# Mutating a nanobody against a Bacteroidota RidA family protein

The target is a RidA family protein from Bacteroidota, and the sequence used may be only one domain of it. The binder is a 119-residue nanobody (VHH), numbered sequentially along its chain rather than by an antibody scheme.

Target sequence: MIRQIKQAALIAVCVLAAYSCNRQAPKAPAATAPEKPEYFLLRPELEKMYGYTQAVRVGNIVKIGGVISIDDKGNLTGKGDYGQQLVNVYASLEKVLKYYGCTFDDVVLENIYTTSMAELQKNAAYRQKIYTHHFPTGSWIGVKELGLPDAMVEIELEALISKEQ

Starting binder: QVQLVESGGGLVQAGGTLKLSCAASGSISSLEIMAWYRQAPGKQRELVASILRGGGTNYADSVKGRFTISKDNAENTLYLRMNSLKPEDTAVYYCKAPLYEDGRLLSYWGQGTQVTVSS

Folding the sequences together gives this model.
Amino acid sequence: MIRQIKQAALIAVCVLAAYSCNRQAPKAPAATAPEKPEYFLLRPELEKMYGYTQAVRVGNIVKIGGVISIDDKGNLTGKGDYGQQLVNVYASLEKVLKYYGCTFDDVVLENIYTTSMAELQKNAAYRQKIYTHHFPTGSWIGVKELGLPDAMVEIELEALISKEQ
Amino acid sequence: QVQLVESGGGLVQAGGTLKLSCAASGSISSLEIMAWYRQAPGKQRELVASILRGGGTNYADSVKGRFTISKDNAENTLYLRMNSLKPEDTAVYYCKAPLYEDGRLLSYWGQGTQVTVSS
Repeated sequence: MIRQIKQAALIAVCVLAAYSCNRQAPKAPAATAPEKPEYFLLRPELEKMYGYTQAVRVGNIVKIGGVISIDDKGNLTGKGDYGQQLVNVYASLEKVLKYYGCTFDDVVLENIYTTSMAELQKNAAYRQKIYTHHFPTGSWIGVKELGLPDAMVEIELEALISKEQ
Repeated sequence: QVQLVESGGGLVQAGGTLKLSCAASGSISSLEIMAWYRQAPGKQRELVASILRGGGTNYADSVKGRFTISKDNAENTLYLRMNSLKPEDTAVYYCKAPLYEDGRLLSYWGQGTQVTVSS
């Protein structure tokens, strides 16, 4: 009798407490305009011809597709020179980030595709000049080839816009 | 190197069909991409369609669903089939064959063929 009364009272208290603890309504989603993608063509003639877009912003996220060491006419730059290709790739990535009002400090993901892991490791110290506060998450991936015969490194990024502008 | 000659242009009524050809002086089977461009009077040259060596195609929004790019490697010829033609399609149409040589993108262009679409 005493054990059954204590069990019933405990169950009733737990149900009321659980109900009271769960009465806090979820925050209603704010009615906002749909986020439209803002596309950016770094090299419009090449990108239109090959059928890709260099970057897109959706909300606070910027996604940058893979960049290789080419000039605005599509000529490979830094042929046979991994270090120079790496410098040129980061210079192109910086142009894309600047279009969206970002810097490398806003980068949260970096994937590097390389035809030589040994060359990437030899040249990786350059990234300390790029990421002066935090290194992003990401991967280093060895590949047999990239989209151009003499391209040695390709880098894609994601950035998070820290200021809501 | 590569010489490109366009043909098949002409005067056509709105809603009509034309098929453009681009004959190449050499093999096109190894070209990574070929493309059609057009230039309307007073406008800059614009991409119409492109085709990759593997067959993947890309189209300008203004021509999607109306135009079809294709190629015949045995005949070394690039094609553009243009259906449901509009007066806005009036332009000189150019064939382009970009080729990478020693890390440089060399672009070979045809002389162009006039397409005129009357209302």

The site combines a helical stretch of the target, including E45, K48, M49 and Y50, with loops around G74 and L148. At the helix, the starting binder's I33 rests on M49 and Y50, and its P98 and K96 on M49. K96 also forms a salt bridge with E45, while S50 and N58 hydrogen-bond to the target backbone. At the loops, the binder's CDR3 makes contact through Y100, G103 and L105.

All structures and binding outcomes here are computed, not measured. Each mutant is built on, and compared with, the best design so far, called the reference.

## Y100F/G103T/R104K

The predicted affinity of Y100F/G103T/R104K comes out ahead of the starting design's. In CDR3, F100 keeps the tyrosine's contact with target L148. T103 retains the backbone hydrogen bond to target L76 and adds a side chain that rests against L76 and K79. K104 settles onto target N75, which the arginine only grazes. Fuller contact with this loop may explain the gain, but the pose also shifts and no mutation is isolated. This mutant becomes the reference.

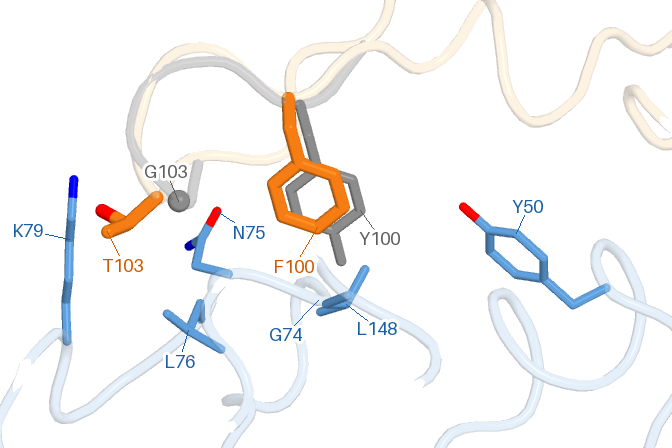
Y100F and G103T near target L76, K79 and L148, with old side chains gray, new ones orange and target residues blue. Dashes in these pictures mark polar contacts in a single prediction; the description keeps to bonds found in a majority of the models.

## P98A/T103K

For P98A/T103K versus the reference, the prediction is much worse binding. No reliable pose emerges, so the new contacts are unknown. Alanine offers target M49 less surface than the proline, and lysine at 103 would put a positive charge near target K79. Either could be responsible, and neither is kept.

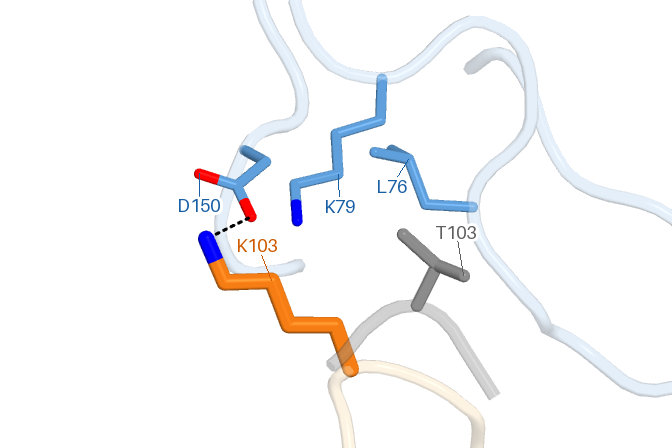
T103K with target L76, K79 and D150.

## I33V/F100Y

With I33V/F100Y, predicted affinity for the target improves. The smaller V33 in CDR1 still touches target M49 and Y50, and binder L52 now reaches Y50 as well. The restored Y100 keeps L148, packs against target G74 and hydrogen-bonds to its backbone, a bond the phenylalanine side chain cannot make. Both changes plausibly help, and both pass into the reference.

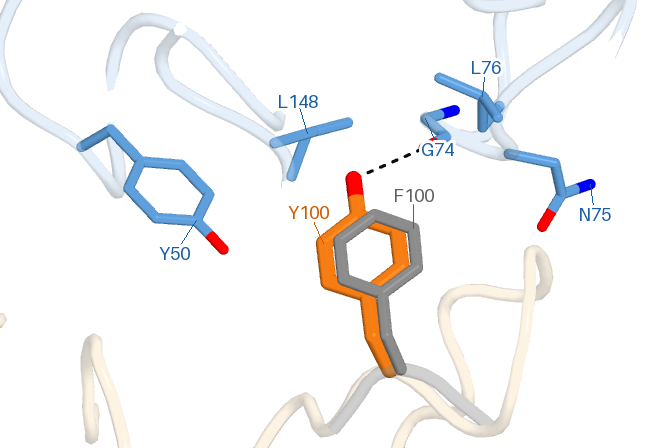
F100Y with target G74, L76 and L148.

## E32D/M34V/L99E

The binder carrying E32D/M34V/L99E is predicted to underperform the reference by a wide margin, and no dependable pose is found. In the reference, E32 only brushes target Y50, and M34 and L99 make no stable contact, so lost contacts do not explain the drop. An indirect effect on the binder's loops is possible. The reference stands.

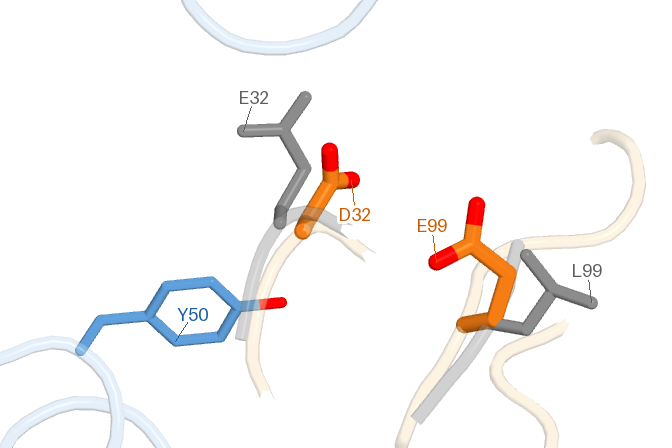
E32D and L99E near target Y50, with the mutant laid onto the earlier design's pose.

## I28L/E32D

After I28L/E32D, the binder is expected to show rough parity in affinity with the reference. Position 28 stays clear of the target with either residue, and the shorter D32 loses a faint touch on target Y50. These conservative CDR1 changes appear peripheral, which suggests that E32D alone does not account for the previous loss. The reference is unchanged.

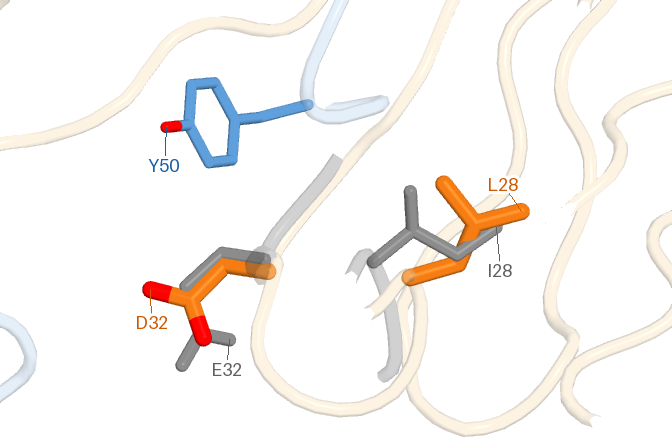
E32D and I28L, with target Y50.

## N58F/K104Q/L105Y

The N58F/K104Q/L105Y mutant is predicted to associate far less readily than the reference. It has no trustworthy pose. In the reference, N58 skims target residues K48 to G51, K104 lies on N75, and L105 lies on G74 with a backbone hydrogen bond to N75. Aromatic rings at 58 or 105 may be hard to fit so close to the target's main chain, though K104Q could also contribute. All three are dropped.

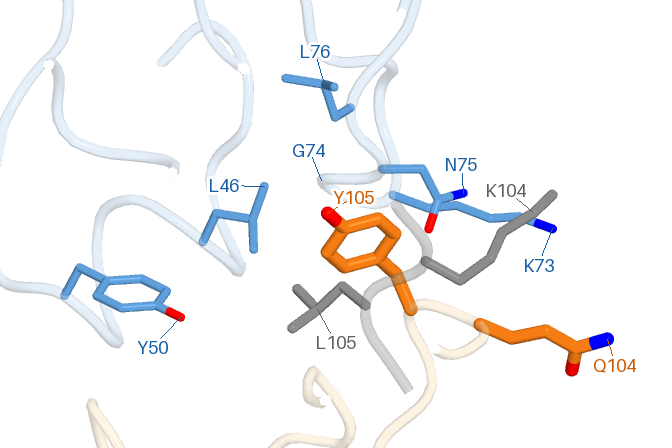
L105Y and K104Q by target G74 and N75, with the mutant laid onto the earlier design's pose.

## P98A/D102I/T103L/L105S

In computed affinity, P98A/D102I/T103L/L105S comes out far behind, again without a reliable pose. D102I removes a charge that pairs with target K79 but also sits near the like-charged D150. P98A and L105S shrink side chains that cover target M49 and G74, and T103L enlarges the one against L76 and K79. With so much of CDR3 altered, no single cause can be assigned. Nothing carries forward.

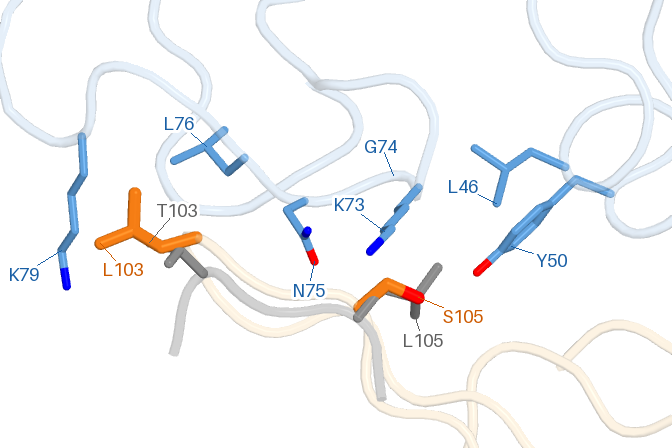
T103L and L105S by target G74, L76 and K79, with the mutant laid onto the earlier design's pose.

## I28L/E32D/M34V/P98L

For I28L/E32D/M34V/P98L versus the reference, the prediction is better binding. L28 and V34 stay off the target, and D32 only grazes Y50. L98 takes over the proline's contact with target M49, and the binder's framework residues Y37 and L47 now close on that methionine as A35 recedes. Y100 trades its packing and hydrogen bond at G74 for contact with L76.

A better hydrophobic enclosure of M49 is the likely explanation, although P98L is not isolated. Since E32D and M34V are tolerated here, L99E becomes the main suspect in their earlier combination. All four mutations enter the reference.

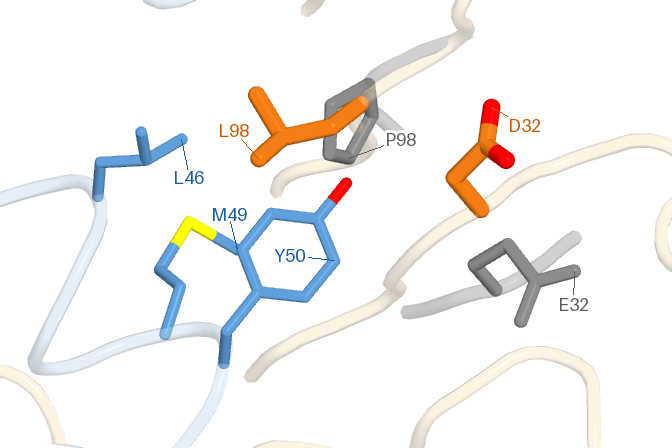
P98L and E32D with target L46, M49 and Y50.

## D32A/V33T/A35G/L98I

With D32A/V33T/A35G/L98I, predicted affinity worsens sharply. Each mutated position keeps its target partners, but binder K96 leaves M49 and Y100 leaves L76. Binder D102 gains a salt bridge with K79 while approaching D150. Threonine brings a hydroxyl to the largely nonpolar M49/Y50 surface, and isoleucine branches closer to the backbone than leucine, so either may spoil the fit. The reference holds.

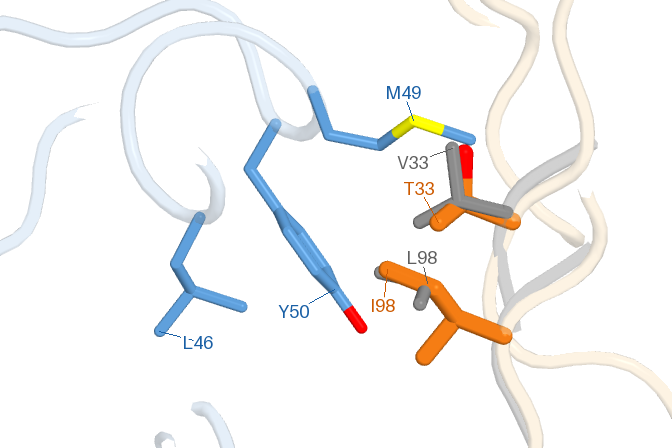
V33T and L98I with target L46, M49 and Y50.

## A35H/S50M/T103G/K104N

The binder carrying A35H/S50M/T103G/K104N is predicted to fall well short of the reference, and its pose is unresolved. Histidine and methionine replace small residues beside target M49, which may crowd it, and S50M removes the hydroxyl that bonds to its backbone. T103G strips the side chain lying on target L76 and K79, while K104N shortens the one on N75. The mutant is set aside.

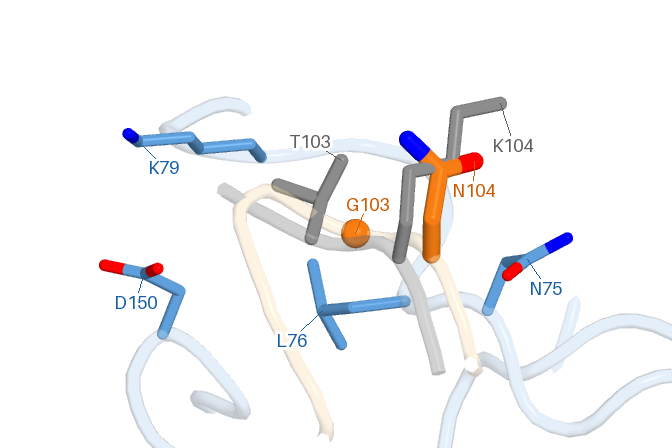
T103G and K104N by target N75, L76 and K79, with the mutant laid onto the earlier design's pose.

## D32E/L98P

After the reversions D32E/L98P, the binder is expected to show a large loss in affinity. Position 32 remains marginal at target Y50. P98 still touches M49, but binder Y37 loses hold of it, and renewed contacts from A35 to M49 and D102 to K79 do not compensate. Because the earlier I28L/E32D pair changes little, this points to leucine at 98 as the important residue. The reference keeps D32 and L98.

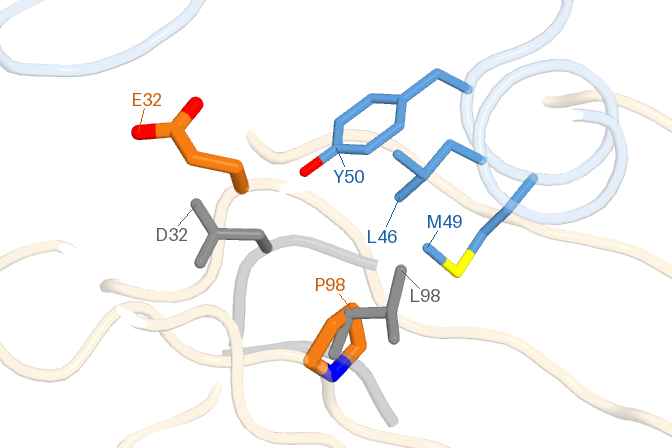
L98P and D32E with target L46, M49 and Y50.

## S50A/L98Y

The S50A/L98Y mutant is predicted to associate about as readily as the reference. A50 gives up the hydrogen bond to target M49. Y98 lies on that methionine, while binder Y37, L47 and K96 lose contact with it. Meanwhile, binder N58 hydrogen-bonds to the backbone of M49 and Y50, and D102 pairs with K79. The losses and gains seem to balance, and the reference stays.

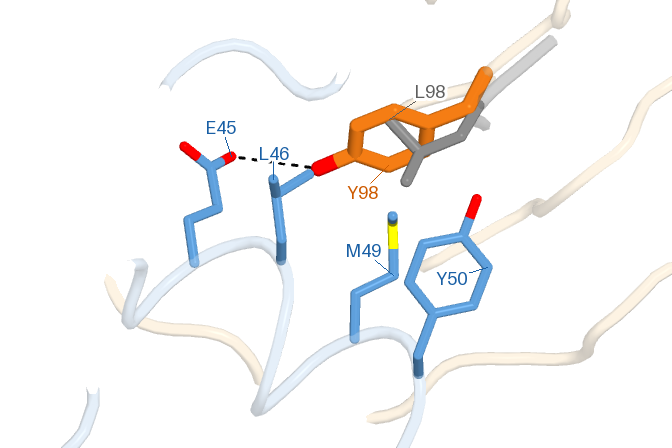
L98Y with target E45, L46, M49 and Y50.

## L52F/L105I

The predicted affinity of L52F/L105I comes out far behind the reference's. F52 in CDR2 still meets target Y50, and I105 preserves both the G74 contact and the backbone bond to N75. Binder L47 and S50, however, no longer pack against M49. A change in side-chain shape may unseat the binder slightly, but the contacts do not readily explain so large a drop. Neither mutation is retained.

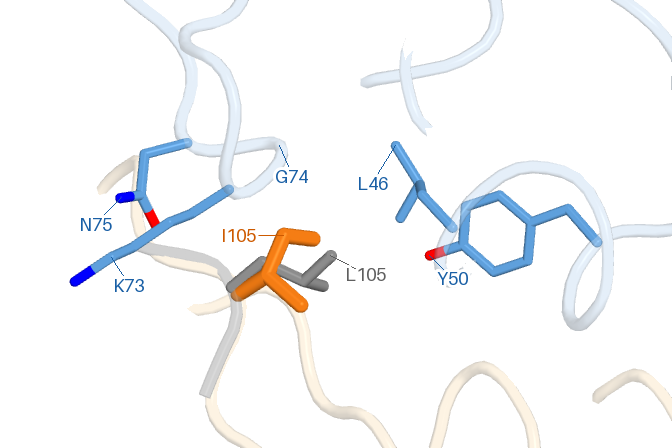
L105I with target K73, G74 and N75.

## L52F/L98F/K104R

For L52F/L98F/K104R versus the reference, the prediction is roughly equivalent binding. F52, F98 and R104 keep their target partners, Y50, M49 and N75 respectively. Binder Y37, S50 and K96 lose packing on M49, for which the larger ring at 98 may compensate. Tolerance of L52F here shifts suspicion for the previous loss toward L105I, without proving it. The reference remains.

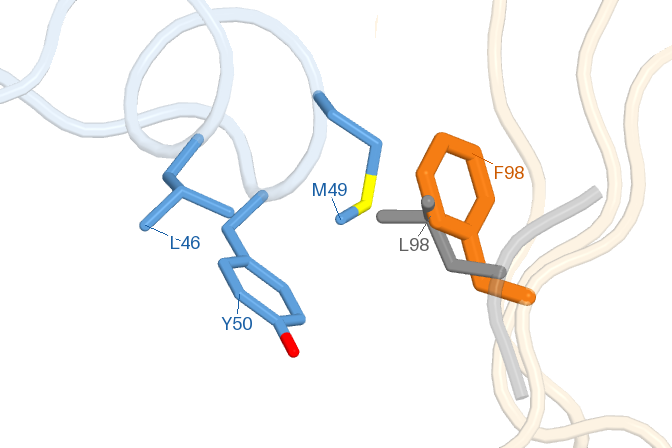
L98F with target L46, M49 and Y50.

## S50M/Y100F

With S50M/Y100F, predicted affinity worsens greatly. M50 loses the serine's hydrogen bond and makes only slight contact with target M49, and binder L47 also lets go of that residue. F100 keeps target L148 and P149 but loses L76. New contacts from A35 to M49 and D102 to K79 do not offset this. Since alanine at 50 is tolerated alongside L98Y, methionine's bulk may matter more than the missing bond, though Y100F may share the cost. The mutant is not adopted.

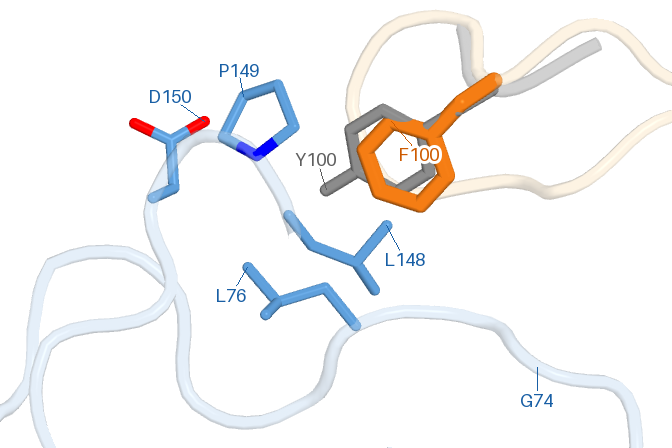
Y100F with target L76, L148 and P149.

## The resulting design

The best design overall is the one reached with I28L/E32D/M34V/P98L. It differs from the start by I28L/E32D/I33V/M34V/P98L/G103T/R104K, has a confidently modelled interface, and is predicted to bind far better.

Final binder: QVQLVESGGGLVQAGGTLKLSCAASGSLSSLDVVAWYRQAPGKQRELVASILRGGGTNYADSVKGRFTISKDNAENTLYLRMNSLKPEDTAVYYCKALLYEDTKLLSYWGQGTQVTVSS

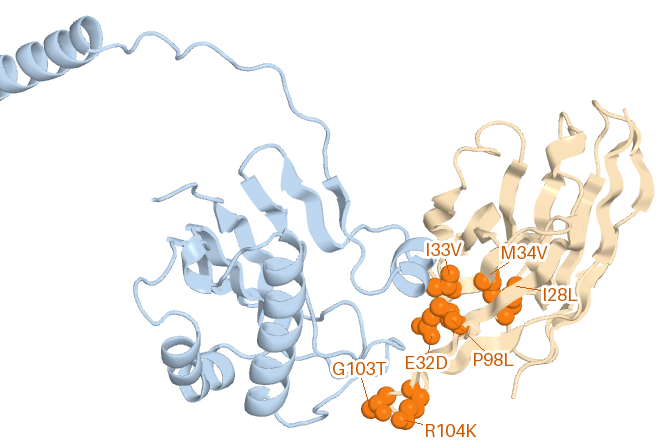
The whole final complex, with the target pale blue, the binder pale orange and side chains that differ from the start as orange spheres.

## What this target wants from a binder

The predictions favor a largely hydrophobic enclosure of target M49, built from binder V33, Y37, L47, S50, K96 and L98, with V33 and L52 covering target Y50. Position 98 does well with leucine, and aromatic residues hold level in the combinations tried. Position 50 appears to need a small side chain.

At the target's loops, the predictions favor Y100 spanning L76, L148 and P149, T103 against L76 and K79, a long basic residue at 104 on N75, and L105 on G74. Backbone hydrogen bonds from binder positions 103 and 105 secure this edge. Conservative changes at 28 and 32 seem to matter little, and gaining the D102 salt bridge with K79 is not enough to improve a design.

The changes to avoid are bulk at 50, alanine or a return to proline at 98, a polar residue at 33, an acid at 99, and replacement of T103 or L105. All appear in mutants with large predicted losses, but always alongside other mutations, so each warning is an inference.